# Mutating a nanobody against a bacterial polyketide cyclase

The starting design is a 117-residue nanobody that sits mainly against the strands of its target, a bacterial polyketide cyclase. Its CDR1 and CDR3 loops meet the region around the target's Lys79 and Lys81, CDR2 reaches the target's Lys101 and Tyr103, and its framework touches a target loop. Nothing here was measured: structures and binding effects are all computed.

Target sequence: MIFQKGYNHLYKYITTEKLVWKKQVTIKTKATPEQVWKLWSDVDNWNSWDTQTEYSSLNGDFEVGTELIIKPAGGPKSKCKLIEVSPKKSFTVLGSLPLTKMYFIHELEKKGSETSITHSVEMKGPLTFMFSRIIGKNMEEELKEAMDNLSKMAENS

Starting nanobody: QVQLAESGGGLVQPGGSLRLSCSASGGSGEIQWMGWYRQAPGKQRELVASIITTGSGKTNYADSVKGRFTISRDNVEKRVYLEMNNLKPEDTAVYYCNAWDQSGDYWGQGTQVTVSS

Co-folded model of the target and the binder:
Amino acid sequence: MIFQKGYNHLYKYITTEKLVWKKQVTIKTKATPEQVWKLWSDVDNWNSWDTQTEYSSLNGDFEVGTELIIKPAGGPKSKCKLIEVSPKKSFTVLGSLPLTKMYFIHELEKKGSETSITHSVEMKGPLTFMFSRIIGKNMEEELKEAMDNLSKMAENS
Amino acid sequence: QVQLAESGGGLVQPGGSLRLSCSASGGSGEIQWMGWYRQAPGKQRELVASIITTGSGKTNYADSVKGRFTISRDNVEKRVYLEMNNLKPEDTAVYYCNAWDQSGDYWGQGTQVTVSS
């Protein structure tokens, strides 16, 4: 029983550690891609739906190359960069840790009358294993909570 | 602390080609993003092409240059290139190398590209 749970947990993380550490959460929403995009592109107000963000700001337009600042709750302020922007479809933010890069990937897919929202976090680099132990423990639960708030807010906008 | 040097600009006829080079020196060596921006007279500076300089080397291009321009890197020498093919008069601009790390953006002095018959 205990070894079976430990084995399944280890197997999941072994697969991630062979290439990159990755966690992702997908939810469905009744909001349109346009409604979700409006909230995603409004970087300065991310803390209105993501309680794990103390504040964030965008230094320019929401486009590839623009720098942003993210201050997570309980962590240090970090400079990040928009490295991929496909309006109403996806965007990716590049962050940095010592010898480790973090990718925050956001995707939308229209599926009939609903929209799928996927948030992914990837870490790559020599110290990925170490940082995944420190900041990755509650990542899935924190992503789910933020995404549920985002969905509710988008549906009511 | 990071110093950027561009080269390879010049005058070329429409349909011609140029190769821009940007070298990065100094700093801690943690540059994670490099790109080429351009600014034509009377216009705002715009991103032309970018590359993640570690890991995958993922690239991005402005729609106006897709299929004509190619960005590439040499991480050993901390250098990026912009191959510009099938050049058009509207590509005329000062081209700037940009590098980014946790300290922010660094900019080169720019190199002029002029496409004229």

Numbering runs sequentially along each chain rather than following an antibody scheme. Every mutation is in the nanobody, and each design is compared with its parent, the best design so far.

## Isoleucine 52 to phenylalanine, glycine 104 to serine, aspartate 105 to valine

Ile52 rests against the target's Tyr103, Gly104 grazes its Glu67 and Lys79, and Asp105 forms a salt bridge with its Lys81, close to the like-charged Glu67. What is the net effect of these mutations on binding?

Prediction: A large net loss.

The design cannot be placed reliably. Added bulk or the missing charge could be responsible, but the mutations cannot be separated.

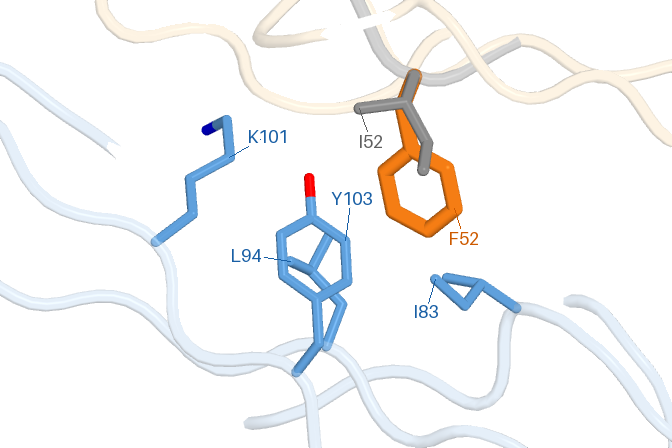
Isoleucine 52 to phenylalanine is overlaid on the parent's pose, with the old side chain gray, the new one orange, and the target's Ile83, Leu94, Lys101 and Tyr103 blue. In every panel, a dashed line is a polar contact in that particular model; the description keeps to bonds found in a majority of the models.

## Tryptophan 33 to aspartate

Trp33, in CDR1, lies against the target's Gly65, Lys81 and Ile83. Should this design be considered a downgrade?

Prediction: Yes, a severe downgrade.

No dependable pose emerges. A small, charged side chain probably cannot replace the broad ring covering this patch.

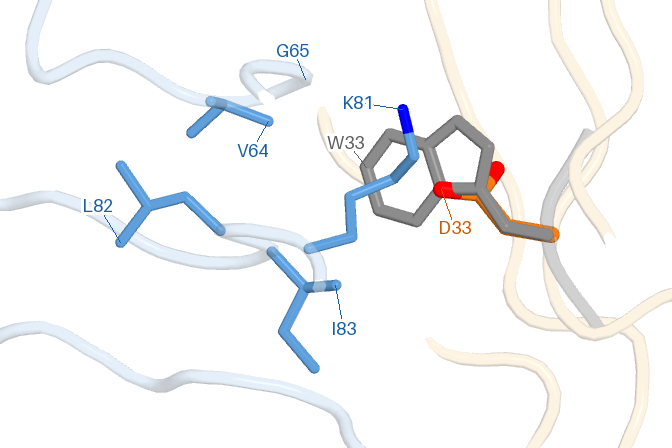
Tryptophan 33 to aspartate is overlaid on the parent's pose near the target's Gly65, Lys81 and Ile83.

## Aspartate 105 to tyrosine

Asp105, in CDR3, pairs with the target's Lys81 beside Glu67. Is it correct to say that tyrosine here outperforms the parent?

Prediction: Incorrect; it underperforms badly.

The binder's position becomes uncertain. A bulky, neutral ring may fit poorly between these charged residues.

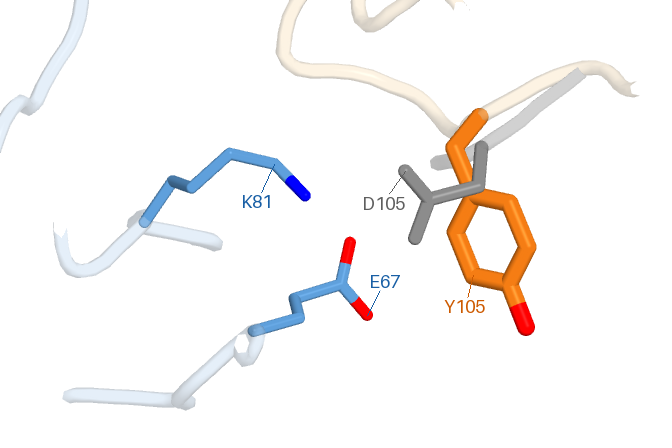
Aspartate 105 to tyrosine is overlaid on the parent's pose beside the target's Glu67 and Lys81.

## Serine 103 to aspartate

The backbone of Ser103, in CDR3, hydrogen-bonds to the target's Lys79. Does this mutation make the association less stable?

Prediction: Yes, much less stable.

No trustworthy pose remains, despite a lysine nearby to attract the acid. Aspartate could make the same backbone bond, so the contacts leave this unexplained.

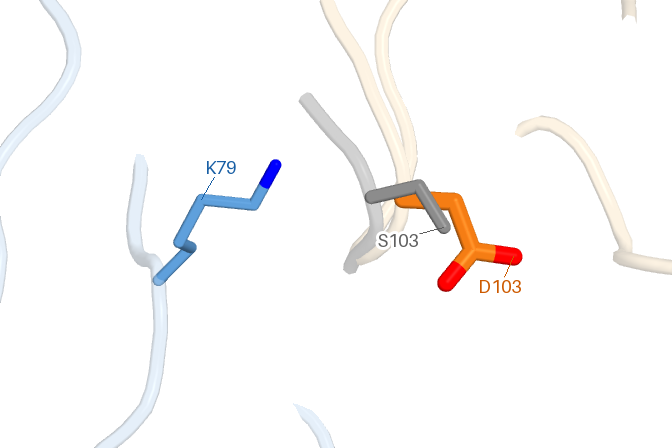
Serine 103 to aspartate is shown with the target's Lys79.

## Serine 56 to aspartate

Ser56, in CDR2, has no consistent contact with the target. What is the net effect of aspartate here?

Prediction: A net gain in binding.

Asp56 forms a salt bridge with the target's Lys124, probably adding an attraction where there is little to lose. This design becomes the parent.

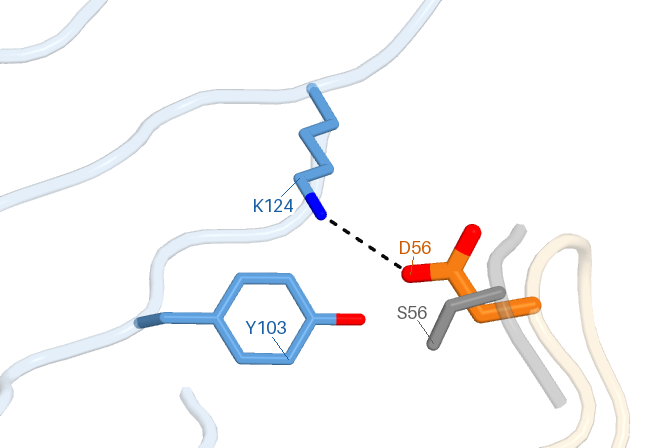
Serine 56 to aspartate is shown with the target's Tyr103 and Lys124.

## Tryptophan 100 to tyrosine

Trp100, in CDR3, hydrogen-bonds to the target's Glu67 and presses against Lys79, Cys80 and Lys81. Is tyrosine a downgrade?

Prediction: Yes, a large one.

Tyr100 hydrogen-bonds instead to the target's backbone at Lys79, Leu94 and Ser96, and lies against Cys80, Lys81, Leu94 and Ser96. The binder's Tyr37 gains a bond to the target's Gly65 backbone, while Ser103 loses its bond to Lys79. The new bonds apparently cannot replace tryptophan's larger ring and its link to Glu67.

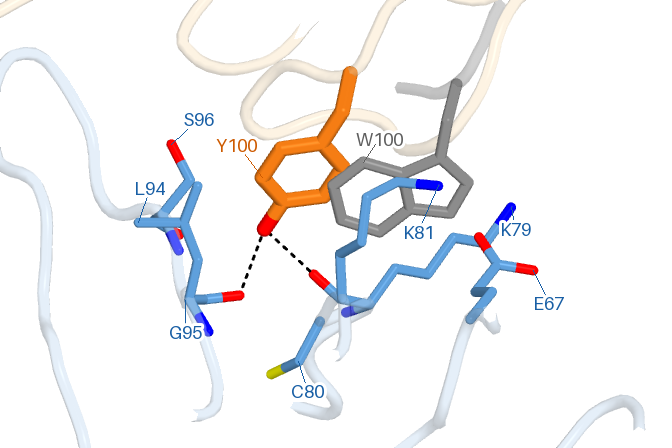
Tryptophan 100 to tyrosine is shown among the target's Glu67, Lys79, Cys80, Lys81, Leu94 and Ser96.

## Isoleucine 52 to leucine, glutamine 102 to histidine, serine 103 to glutamate

In this parent, Ile52 only brushes the target's Ile83 and Tyr103. Gln102 hydrogen-bonds to the backbone of the target's Lys79, and Ser103 bonds to that lysine through its own backbone. Does this combination outperform the parent?

Prediction: No, it underperforms.

Leu52 settles against Ile83 and Tyr103, and Glu103 keeps the backbone bond. His102 touches the target's Ser96 but lacks glutamine's bond to Lys79, a plausible cost that is not tested alone.

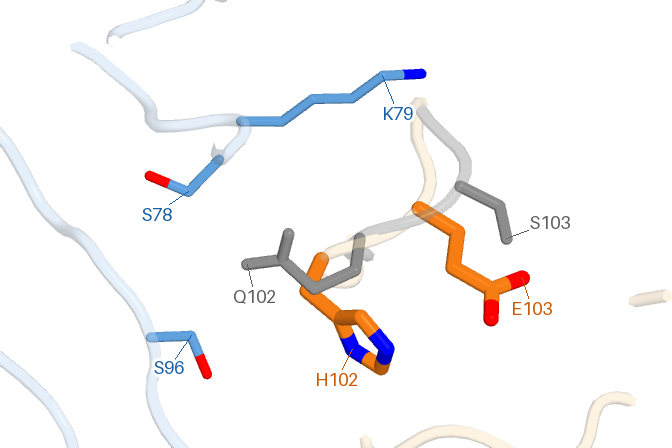
Glutamine 102 to histidine and serine 103 to glutamate are shown with the target's Ser78, Lys79 and Ser96.

## Aspartate 105 to methionine

Asp105 still pairs with the target's Lys81 near Glu67. Does methionine destabilize the association?

Prediction: Yes, greatly.

The pose is no longer well defined. Methionine is flexible yet fares as tyrosine does, suggesting that a large, neutral side chain suits this charged spot poorly whatever its shape.

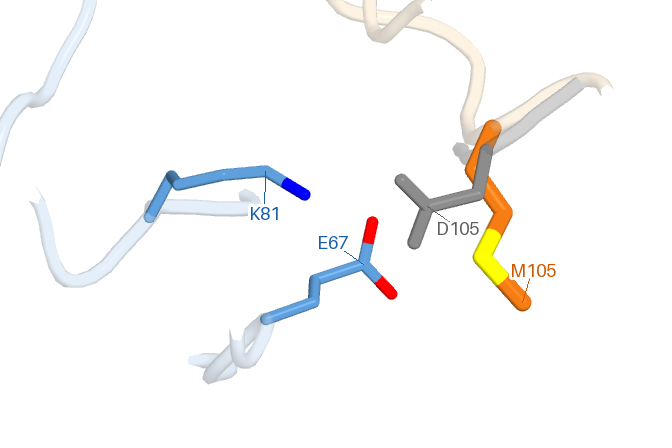
Aspartate 105 to methionine is overlaid on the parent's pose beside the target's Glu67 and Lys81.

## Threonine 54 to proline, asparagine 98 to arginine, aspartate 105 to phenylalanine

Thr54, in CDR2, leans on the target's Lys101. In CDR3, Asn98 skims the target's Lys81, Asp105's salt-bridge partner. What is the net effect on binding?

Prediction: A heavy net loss.

No reliable pose is found. Arginine may repel Lys81, and phenylalanine resembles the earlier replacements at 105, but no single mutation can be blamed.

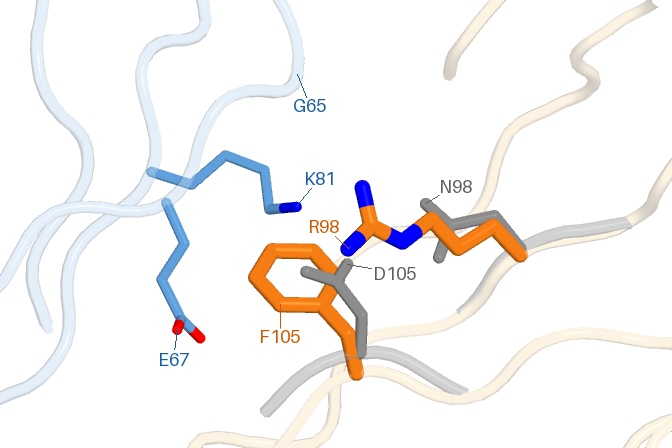
Aspartate 105 to phenylalanine and asparagine 98 to arginine are overlaid on the parent's pose near the target's Gly65, Glu67 and Lys81.

## Aspartate 56 to glutamine

Asp56 holds a salt bridge with the target's Lys124. Should glutamine be considered a downgrade?

Prediction: Yes, a downgrade.

Gln56, like the original serine, finds no lasting contact. Polarity alone seems insufficient, which points to the negative charge as aspartate's contribution.

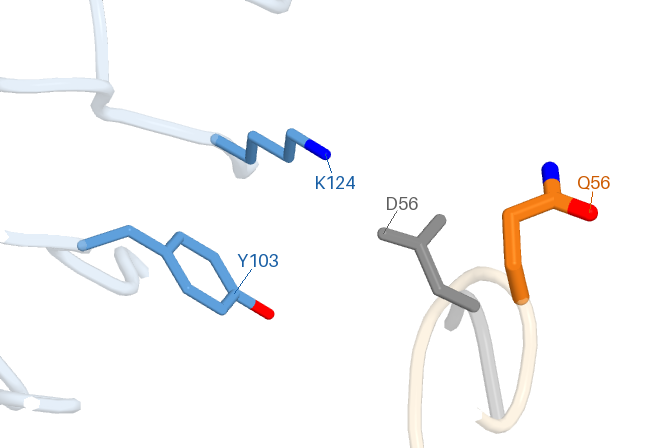
Aspartate 56 to glutamine is shown with the target's Tyr103 and Lys124.

## Isoleucine 52 to valine

Ile52, in CDR2, makes only glancing contact with the target's Ile83 and Tyr103. Is it correct that valine outperforms it?

Prediction: Correct; it outperforms the parent.

Val52 nestles against the target's Ile83 and Leu94. The shorter side chain may let the loop seat more closely on this hydrophobic patch. This design becomes the parent.

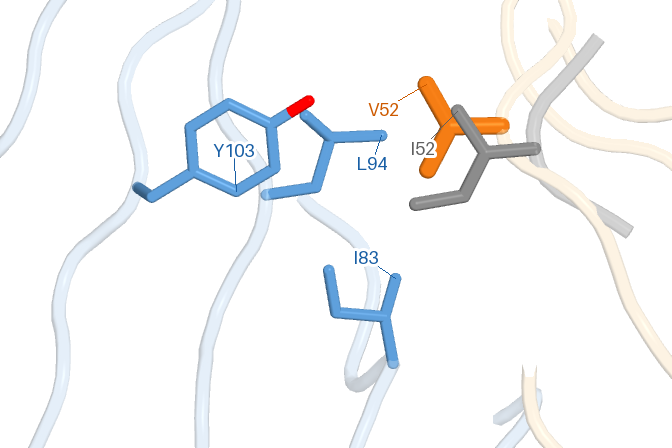
Isoleucine 52 to valine is shown with the target's Ile83, Leu94 and Tyr103.

## Aspartate 105 to glutamate

Asp105 bridges to the target's Lys81 while sitting near Glu67. Does a longer acid make the association less stable?

Prediction: Yes, less stable.

Glu105 keeps the salt bridge and avoids Glu67, but the binder's Ser103 loses its backbone bond to the target's Lys79. The extra length may shift CDR3. Keeping the charge appears to cost less than introducing tyrosine or methionine.

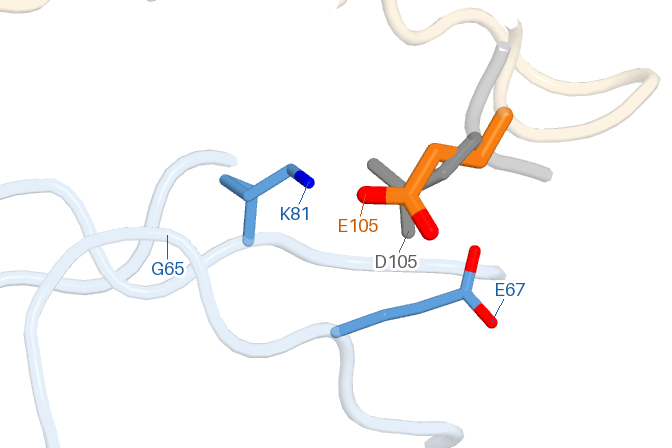
Aspartate 105 to glutamate is shown with the target's Gly65, Glu67 and Lys81.

## Tryptophan 33 to isoleucine

Trp33 covers the target's Gly65, Lys81 and Ile83. What is the net effect of isoleucine on binding?

Prediction: A large net loss.

The binder has no convincing placement. With isoleucine faring as aspartate does, this patch probably needs the ring's breadth as well as its hydrophobicity.

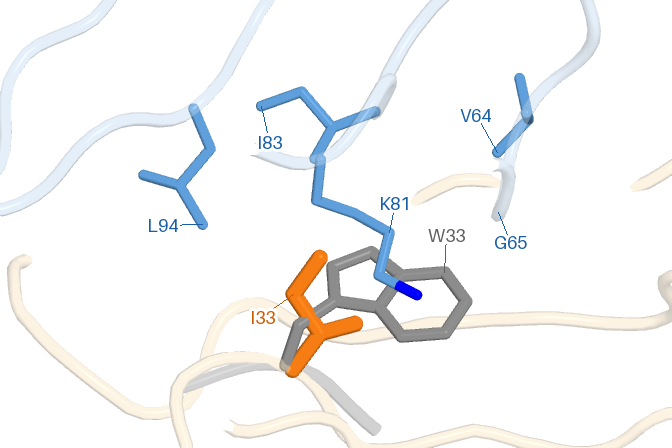
Tryptophan 33 to isoleucine is overlaid on the parent's pose near the target's Gly65, Lys81 and Ile83.

## Valine 52 to asparagine, threonine 54 to valine, aspartate 105 to glutamate

Val52 sits against the target's Ile83 and Leu94, Thr54 touches and hydrogen-bonds to its Lys101, and Asp105 pairs with its Lys81. Is this design a downgrade?

Prediction: Yes, a steep downgrade.

The pose cannot be trusted. Glu105 alone costs less, so the CDR2 mutations probably contribute: asparagine brings polarity to a hydrophobic patch, and valine removes threonine's hydroxyl.

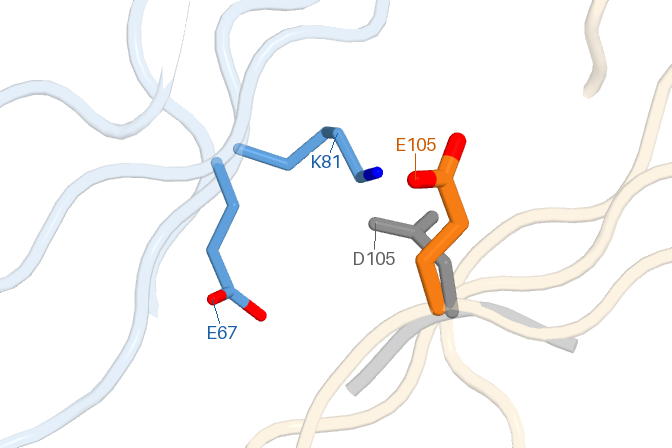
Aspartate 105 to glutamate is overlaid on the parent's pose beside the target's Glu67 and Lys81.

## Tryptophan 33 to glutamate, tryptophan 100 to aspartate, aspartate 105 to glutamate

Trp33 contacts the target's Gly65, Lys81 and Ile83. Trp100 bonds to its Glu67 and spans Lys79 to Lys81, while Asp105 pairs with Lys81. Does this design outperform the parent?

Prediction: No, it falls far short.

No credible pose results. The individual effects are unresolved, but charge attraction to the lysines seems a poor substitute for both rings.

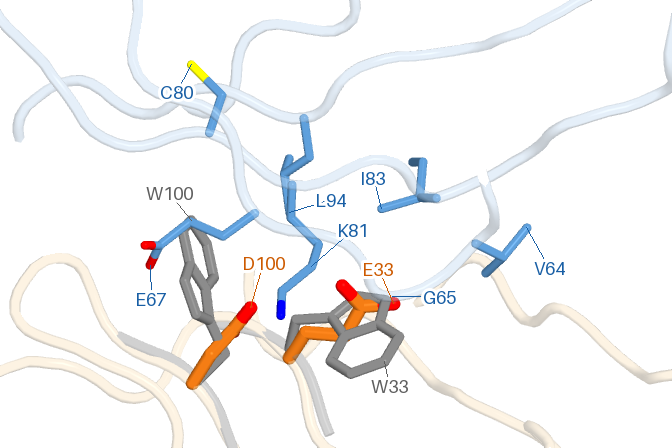
Tryptophan 100 to aspartate and tryptophan 33 to glutamate are overlaid on the parent's pose near the target's Gly65, Glu67, Lys81 and Ile83.

## Glutamine 32 to leucine, threonine 54 to proline, aspartate 101 to serine

Gln32, in CDR1, hydrogen-bonds to the target's Ser96 and touches its Lys101, to which Thr54 also bonds. Asp101, in CDR3, has no regular contact. Do these mutations destabilize the association?

Prediction: No, it becomes more stable.

Pro54 bonds to Lys101 through its backbone. Leu32 brushes the target's Leu94, Ser96 and Lys101, and Ser101 grazes its Lys79. Elsewhere, the binder's Val52, Asp56 and Gln102 gain contacts with the target's Lys101, Tyr103 and Ser96, respectively.

Ser103 loses its bond to Lys79, and Asp105 loses both its salt bridge and its proximity to Glu67, so that bridge is dispensable here. Proline may stiffen CDR2 helpfully, but the credit belongs to the set. This design becomes the parent.

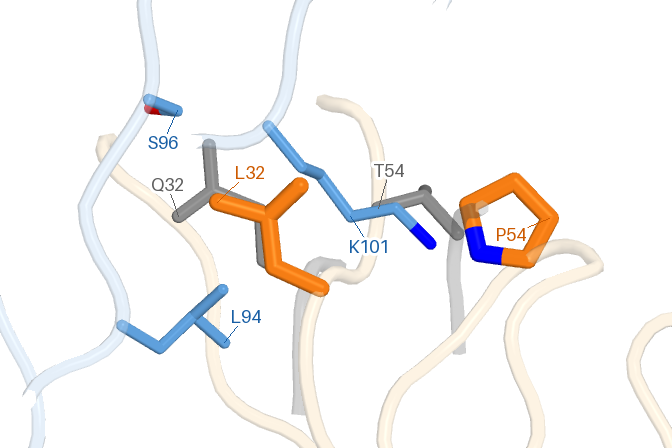
Glutamine 32 to leucine and threonine 54 to proline are shown with the target's Leu94, Ser96 and Lys101.

## Valine 52 to leucine, proline 54 to threonine, aspartate 56 to serine

Val52 now contacts the target's Ile83, Leu94, Lys101 and Tyr103. Pro54's backbone bonds to Lys101, while Asp56 touches and bonds to Tyr103 and bridges to Lys124. What is the net effect on binding?

Prediction: A large net loss.

Leu52 reaches only Ile83, Thr54 touches Lys101 without bonding, and Ser56 disengages. The binder's Lys58 also moves away from Tyr103 and Lys124. CDR2 seems to loosen as a whole, with the lost salt bridge a likely contributor.

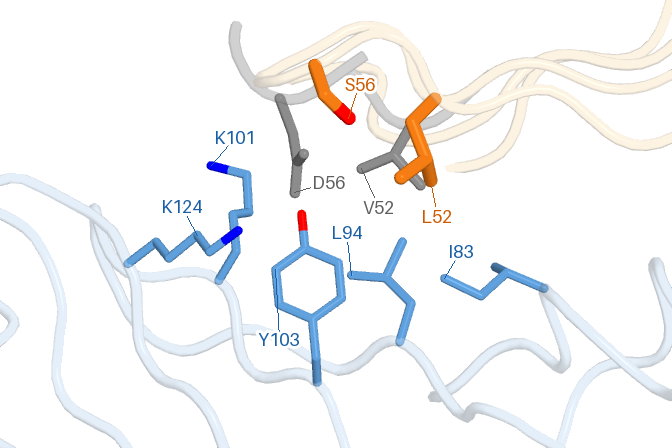
Valine 52 to leucine and aspartate 56 to serine are shown with the target's Ile83, Leu94, Lys101, Tyr103 and Lys124.

## Lysine 58 to phenylalanine

Lys58, in CDR2, lies along the target's Tyr103, near the like-charged Lys124. Should phenylalanine be considered a downgrade?

Prediction: Yes, a major downgrade.

The binder adopts a different pose, with Phe58 against the target's Tyr11 and Lys12. Removing a repulsion does not help here, perhaps because the rigid ring cannot fit where flexible lysine does.

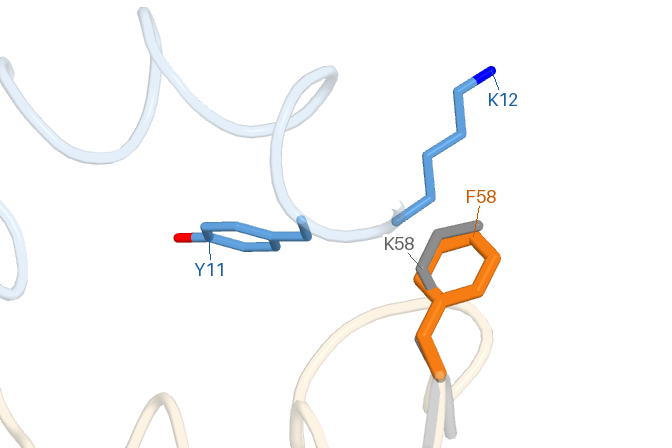
Lysine 58 to phenylalanine is shown with the target's Tyr11 and Lys12, the parent being overlaid on the new pose.

## The best design

The best design carries glutamine 32 to leucine, isoleucine 52 to valine, threonine 54 to proline, serine 56 to aspartate and aspartate 101 to serine. It is predicted to bind far better than the start, with a confidently modelled interface.

Final nanobody: QVQLAESGGGLVQPGGSLRLSCSASGGSGEILWMGWYRQAPGKQRELVASIVTPGDGKTNYADSVKGRFTISRDNVEKRVYLEMNNLKPEDTAVYYCNAWSQSGDYWGQGTQVTVSS

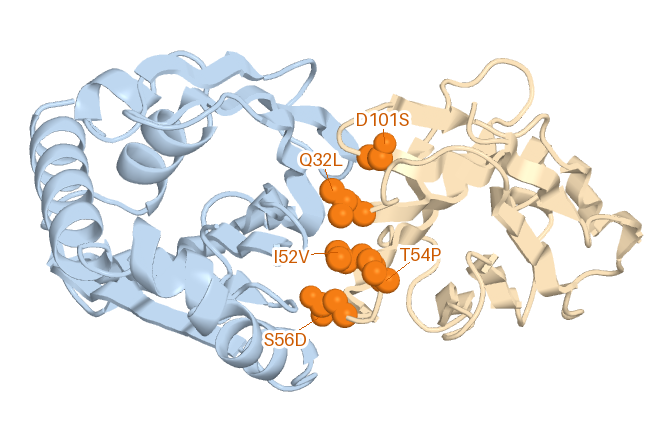
The whole final complex is shown with the target pale blue, the binder pale orange and the mutated side chains as orange spheres.

## What this target wants from a binder

The predictions favor tryptophan at binder positions 33 and 100, covering the target's surface around Lys81 and, from 100, bonding to Glu67. Gln102 adds hydrogen bonds to the target's Lys79 backbone and Ser96, while framework Leu47 and Asn60 rest on its Val64.

In CDR2, they favor compact, hydrophobic valine at 52 against the target's Ile83 and Leu94, an acid at 56 facing its Lys124, and lysine over phenylalanine at 58 along its Tyr103. Pro54, whose backbone bonds to the target's Lys101, is supported only together with Leu32 and Ser101.

They disfavor shrinking either tryptophan, neutralizing 56 or putting aspartate at 103. Aspartate is preferred to every replacement tried at 105, although its salt bridge is absent from the final model. This surface is rich in lysine, but acids are not favored everywhere: the one that helps reaches a lysine from a position with no steady contact to give up.